A helical minibinder against an ABC transporter ATPase

A tryptophan on one of the target's helices marks the site, with loop leucines and several positively charged side chains around it. The target is an ABC transporter ATPase from Bacteroidota, possibly just one domain of it, and the binder was an 82-residue miniprotein. All structures and outcomes here were computed, and none was measured.

The target sequence: MYVNFNDLNKNSKVWVFQSSPEIPESLLDNISNDSKDFLNQLNSHGNSLKGSFKLIYNHFLVIAVENIENEISGCSIDTITRFIKNLELIYNLSFFDRLIVKYKEHNNIKSTSLHEFKSDCKTKKISDKVTVFNNLVKNIDELENIWETNIQNTWLKRFLDDE

The starting binder: MEEEELTEEEREEILREILKEFGFRAREKEIKEILRAFNRYMKRRGLSLSKDEVDDTYYAIILSAKFNYGNEGFRKIKIILE

Computed backbone of the complex, before any changes:
Amino acid sequence: MYVNFNDLNKNSKVWVFQSSPEIPESLLDNISNDSKDFLNQLNSHGNSLKGSFKLIYNHFLVIAVENIENEISGCSIDTITRFIKNLELIYNLSFFDRLIVKYKEHNNIKSTSLHEFKSDCKTKKISDKVTVFNNLVKNIDELENIWETNIQNTWLKRFLDDE
Amino acid sequence: MEEEELTEEEREEILREILKEFGFRAREKEIKEILRAFNRYMKRRGLSLSKDEVDDTYYAIILSAKFNYGNEGFRKIKIILE
């Protein structure tokens, strides 16, 4: 059941999907409507699940679902993945390219390959204080507080030190 | 020129270390299946099988699997690599 994002409690589970390329402005309404339709049909053991979504910076689709205790959530995760795969096919976007790094530079979102990101960190084209996106956040509380963060707080810091 | 490519045994050792780091337990057959999937994935993307490329790629994929899917992420690694 689709609800306003602010109506979800802060321990609600989140999944952040980054788009490659940037989501065209012309697709935002379509993706929003598809996300609402998906969330309205979402259930667990025959019970409706409360959920919401956000499109952030035209680069990220966030799915949030109410945390239900004593449930095997593997079924919900697979269902969300199938929905996102359908969006990829319909709109010719990629949400599962795991070797793309996004970072913030002068209020612009940049995308680069992991290999190029590593090289740019080594040559200092990318600052050791660069803002990156911790897409591994687990719930709304983390999304609000540690998602957009300094590279030093993420696994990407491994590319900063040569020794 | 490029660094020497790792042998299959060297790549398997890296895979086992990373899987262990994220708490994934794997049987011999599962390790071989995942290793083959990684090899196809990296070749499709033009990545060399050098130590640095293998280590960074394996780490990025397995980290993503663990954090997106939790303990079920181990079963998703092959699907992610398709």

The binder's third helix made most of the contacts, lying against the target's Arg98, Leu99, Leu136 and Trp155 and offering aspartates to its Lys118 and Arg158. The second and fourth helices flanked it. Each round made one mutation in the binder and was compared with the best design so far.

The first round tried Ile61→Asp in the third helix, where the isoleucine rested against the target's Arg98. Predicted affinity was much lower, and no reliable binding arrangement emerged. An acid beside an arginine sounds attractive, but this spot probably needs nonpolar surface, and burying a charge is costly.

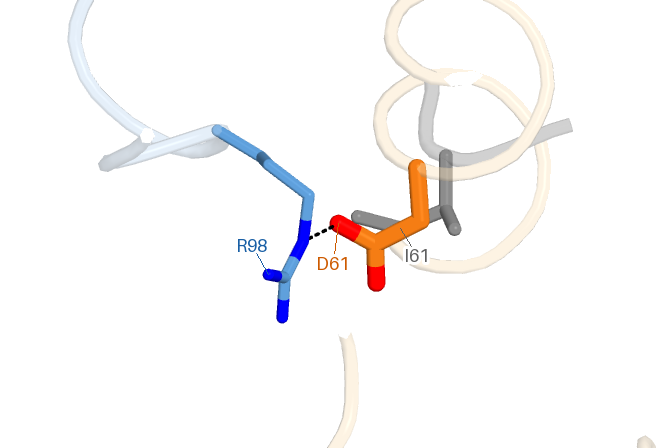
Ile61→Asp beside the target's Arg98, with the old side chain in gray, the new one in orange and target residues in blue. Only one of the repeated predictions is pictured each time, with dashes for its possible hydrogen bonds; a bond that most other predictions lack is treated as absent in the text.

Next came Asp52→Gln, in the same helix, at a residue that only grazed the target's Lys118. The mutation was computed to be unfavorable. Glutamine did form a hydrogen bond to Lys118, but that may not have repaid the loss of negative charge near a basic patch.

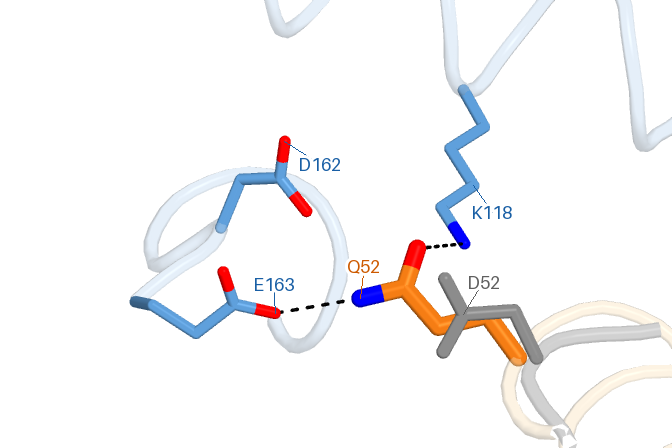
Asp52→Gln with the target's Lys118, Asp162 and Glu163.

Ala60→Tyr enlarged a small side chain that sat against the target's Trp155 in the middle of the interface. This was predicted to destabilize the complex severely, leaving the binder's placement uncertain. Most likely the helix lies too close to the target here to admit a ring.

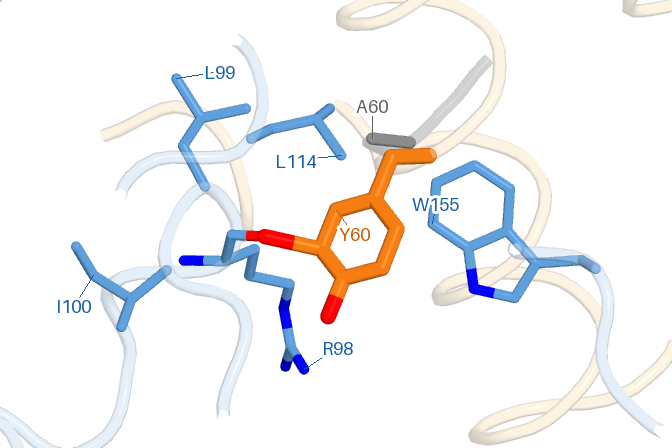
Ala60→Tyr among the target's Arg98, Leu99, Leu114 and Trp155.

Asp56→Lys reversed the charge of a third-helix residue that formed salt bridges with the target's Lys118 and Arg158 and touched its Phe159. Predicted affinity fell sharply, and the binder had no dependable pose. Lysine would bring both extra length and a repelling charge into this positive patch.

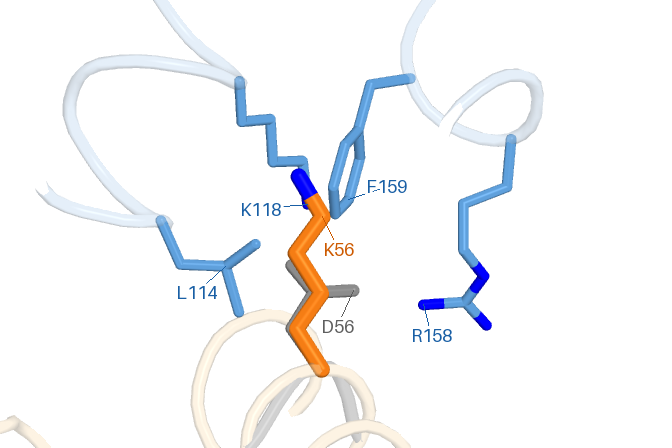
Asp56→Lys, with the variant laid onto the earlier design's pose, near the target's Lys118, Arg158 and Phe159.

Asp56→Glu kept the charge facing Lys118 and Arg158 and lengthened the side chain by one carbon. It was computed to be strongly unfavorable, again without a trustworthy pose. Charge alone was evidently not enough, and the position seems to need aspartate's short reach.

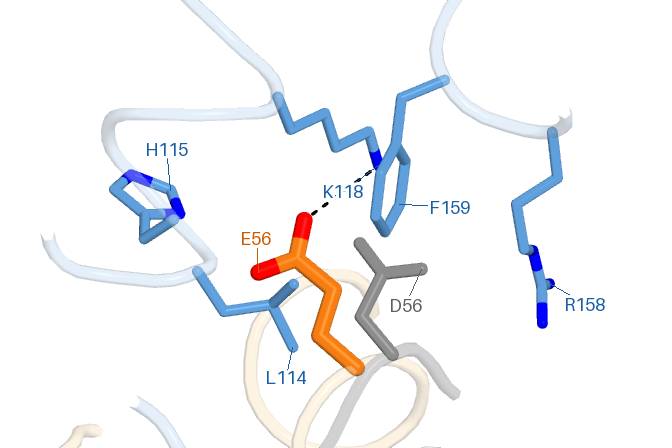
Asp56→Glu with the target's Lys118, Arg158 and Phe159.

Asp55→Glu made the same exchange next door, where the aspartate was paired with the target's Arg158. Predicted affinity was essentially unchanged. The glutamate found no lasting partner, which suggests that the original salt bridge contributed little.

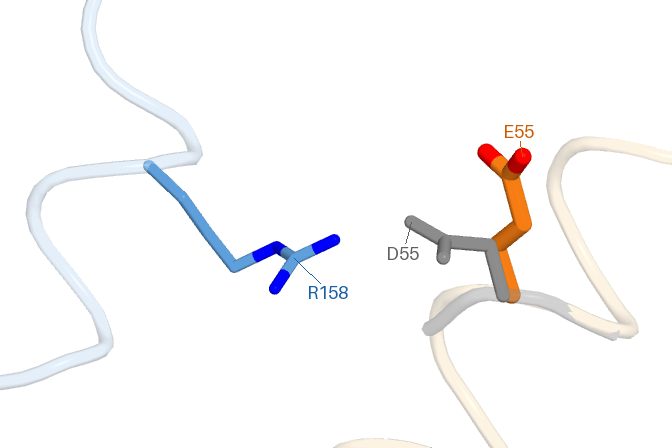
Asp55→Glu beside the target's Arg158.

In the second helix, Arg45→Tyr replaced a residue that just brushed the target's Leu99. The mutation was predicted to destabilize the complex. Tyrosine made no consistent contact with the target, and the binder's Ser64 lost its hydrogen bond to Arg98, so the helices may have settled less well on that loop.

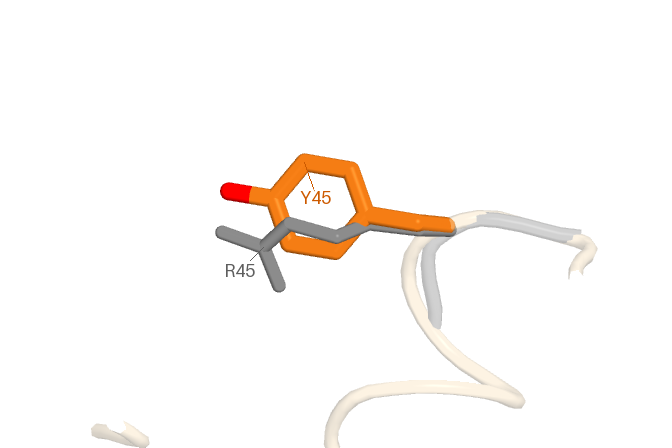
Arg45→Tyr, with the old binder laid onto the new pose and no target residue near enough to draw.

Leu63→Phe altered a third-helix residue nestled against the target's Leu136 and Trp155. Predicted affinity was lower. Phenylalanine kept those partners, and new contacts even appeared between the binder's Arg45 and Leu99 and between its Phe67 and Asn135. The contacts do not explain the loss, though the ring may fit less snugly than leucine.

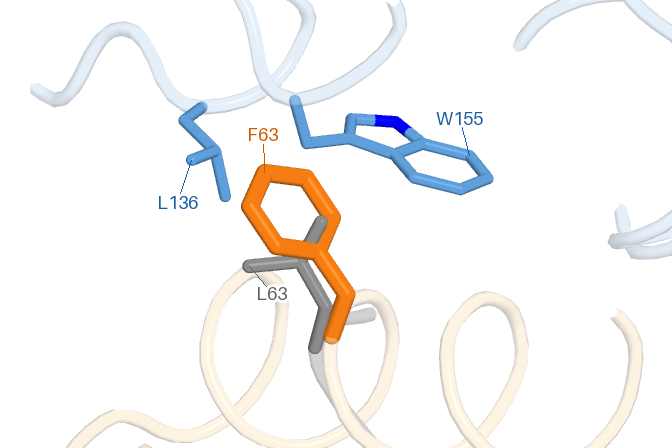
Leu63→Phe against the target's Leu136 and Trp155.

Tyr69→Phe removed the hydroxyl from a ring that leaned on the target's Ile77, at the end of the third helix. The change was computed to be neutral. The ring still met Ile77, although the binder's Ile80 slipped off Arg98, so the hydroxyl appeared dispensable. The starting sequence remained the best design so far.

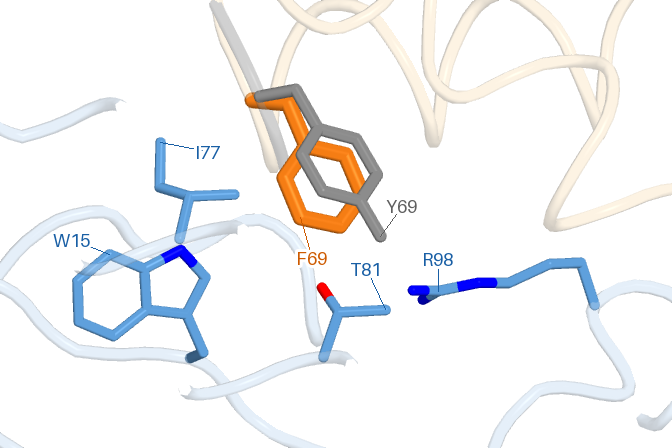
Tyr69→Phe with the target's Trp15, Ile77, Thr81 and Arg98.

Lys76→Ile, in the fourth helix, exchanged a residue that formed a salt bridge with the target's Asp78. Predicted affinity was higher, and this became the best design so far. Isoleucine itself only skimmed Ile77 and Thr81, but its neighbors found partners: the binder's Arg75 took over the pairing with Asp78, Ile79 met Thr81, and Tyr69 reached Trp15. A compact nonpolar residue probably let this whole flank seat better.

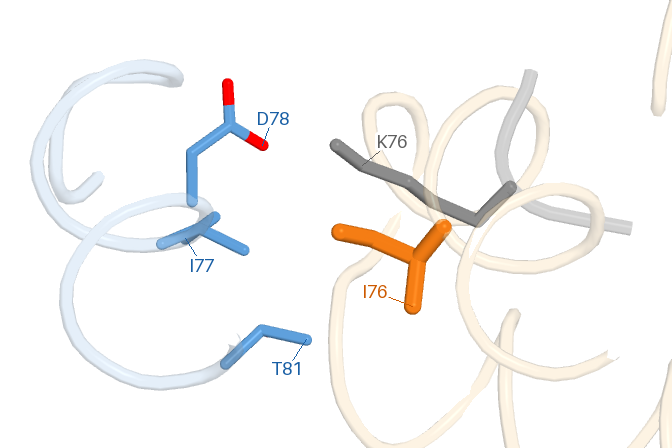
Lys76→Ile with the target's Ile77, Asp78 and Thr81.

With Ile76 in place, Ala60→Ile revisited the alanine facing the target's Trp155. The mutation was computed to be unfavorable. Isoleucine still touched Trp155, but the binder's Asp55 lost its salt bridge to Arg158 and Ser64 its hydrogen bond to Arg98. Added bulk plausibly pushed the helix away, a milder version of the trouble with tyrosine.

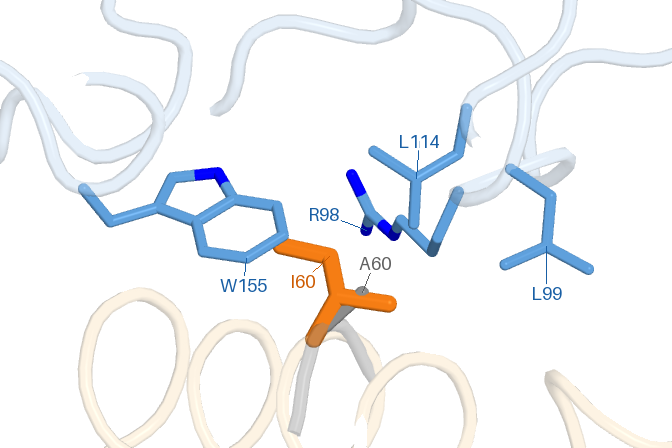
Ala60→Ile among the target's Arg98, Leu99, Leu114 and Trp155.

Tyr41→Phe trimmed a second-helix ring that lay on the target's Leu99. Predicted affinity held about level, and tyrosine stayed. Phenylalanine preserved the contact, while the binder's Glu53 came to rest on His115. The ring seemed to be enough without its hydroxyl.

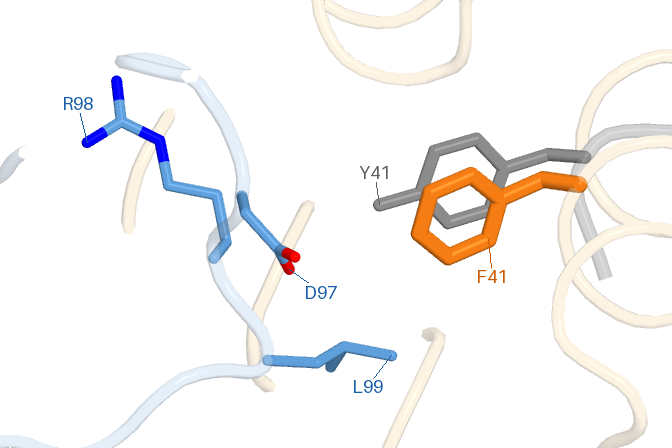
Tyr41→Phe beside the target's Asp97, Arg98 and Leu99.

Phe67→Ile changed the third-helix residue covering the target's Leu136. This was predicted to destabilize the complex. Isoleucine reached the same leucine, but a smaller, branched side chain presumably covered it less fully, and is also less comfortable in a helix.

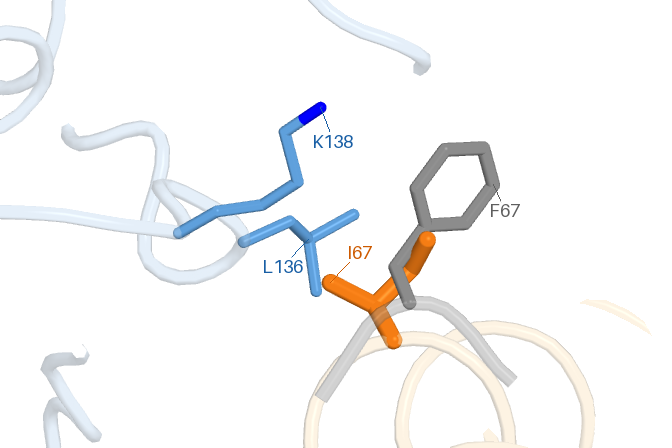
Phe67→Ile with the target's Leu136 and Lys138.

Glu72→Asp shortened a fourth-helix residue that lay along the target's Gly74 and Ile77. The computed effect was negligible, so glutamate was kept. Aspartate held on to Ile77 but not Gly74, a contact that apparently mattered little.

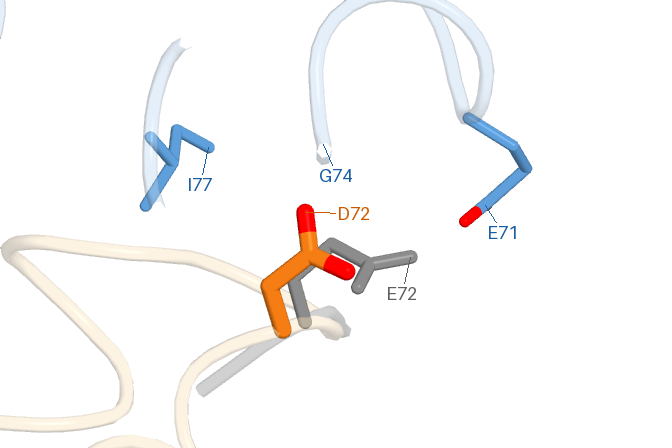
Glu72→Asp near the target's Glu71, Gly74 and Ile77.

Leu47→Tyr fell in the loop after the second helix, where leucine made only glancing contact with the target's Leu99. Predicted affinity dropped. Tyrosine sat more fully on Leu99, the binder's Glu53 met His115, and Arg75 hydrogen-bonded to the backbone of Gly74. However, Asp56 lost touch with Phe159, so gains at the rim may have come at the expense of a sensitive position.

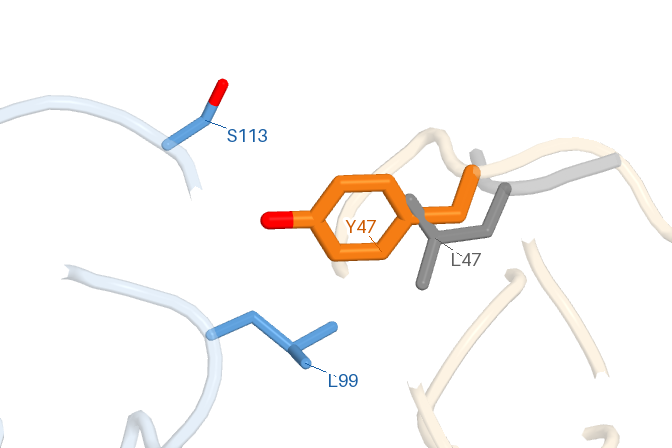
Leu47→Tyr with the target's Leu99 and Ser113.

Asp55→Ser removed the charge that paired with the target's Arg158. The complex was predicted to be about as stable as before, and the mutation was not retained. Serine had no persistent contact, another sign that this salt bridge was optional.

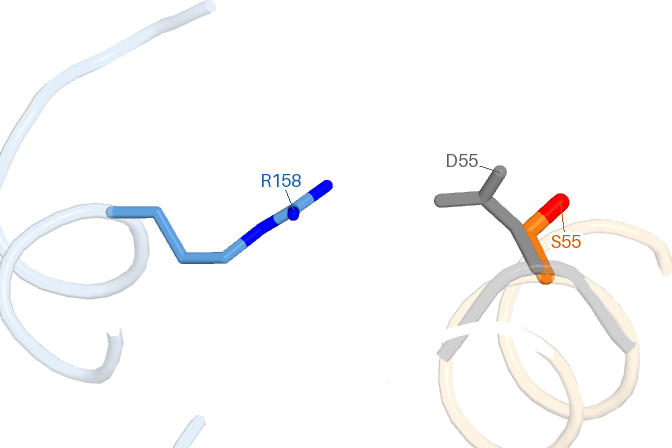
Asp55→Ser beside the target's Arg158.

Ile61→Tyr put an aromatic ring where isoleucine rested on the target's Arg98. The mutation was computed to be favorable and joined Ile76 in the best design so far. Tyrosine lay against Arg98 and Leu99 and hydrogen-bonded to the backbone of Phe96 and Arg98, although the binder's Ser64 gave up its own bond to Arg98. Unlike aspartate, it could supply broad nonpolar surface and an uncharged polar tip, which likely suited this loop.

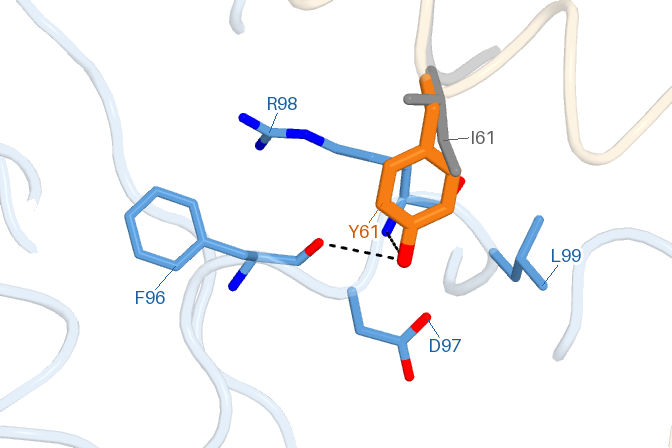
Ile61→Tyr against the target's Phe96, Asp97, Arg98 and Leu99.

On that background, Asp55→Tyr placed a ring at the position paired with the target's Arg158. Predicted affinity hardly moved, and aspartate stayed. A hydrogen bond to Arg158 replaced the salt bridge. Since glutamate, serine and tyrosine all fared alike, this position probably has room to spare and little influence.

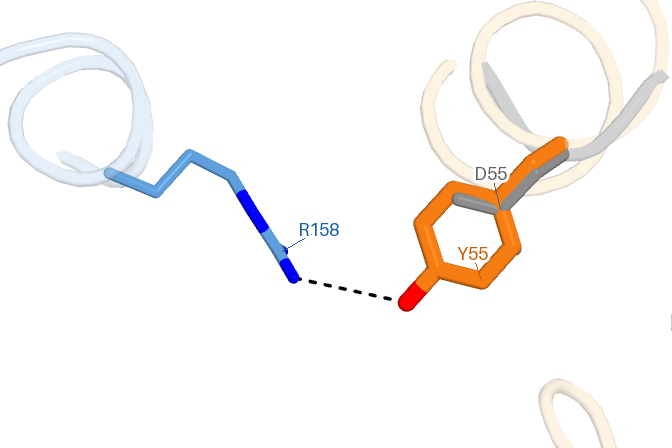
Asp55→Tyr beside the target's Arg158.

The best design overall carried Ile61→Tyr/Lys76→Ile, and its predicted affinity was much higher than that of the starting binder.

Its sequence: MEEEELTEEEREEILREILKEFGFRAREKEIKEILRAFNRYMKRRGLSLSKDEVDDTYYAYILSAKFNYGNEGFRIIKIILE

In its confidently modelled interface, Tyr61 held the target's Phe96 to Leu99 loop, Ala60 now lay against Arg98, and Asp56 kept its salt bridge to Lys118 but not to Arg158. On the flanks, the binder's Arg45, Arg75 and Glu82 paired with the target's Asp97, Asp78 and Arg82, respectively.

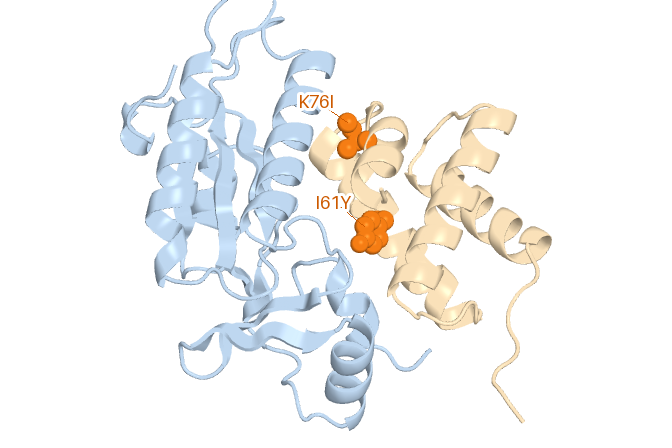
The final complex, with the target in pale blue, the binder in pale orange and the side chains that differ from the start as orange spheres.

So what does this target want? The predictions favor a closely seated helix with a short acid at binder position 56 facing Lys118, a tiny side chain at 60, and tyrosine at 61 to pack on the Arg98 loop and bond to its backbone. They favor leucine at 63 against Leu136 and Trp155, phenylalanine at 67 over Leu136, and a nonpolar isoleucine at 76 beside Ile77. Position 55 appears tolerant, either ring serves at 41 and 69, and either acid at 72.

The predictions argue against bulk at 60, a longer or positive residue at 56, an acid at 61, tyrosine at 45 or 47, and trading the aspartate at 52 for glutamine. Above all, they favor a good fit along the central helix over the mere addition of contacts.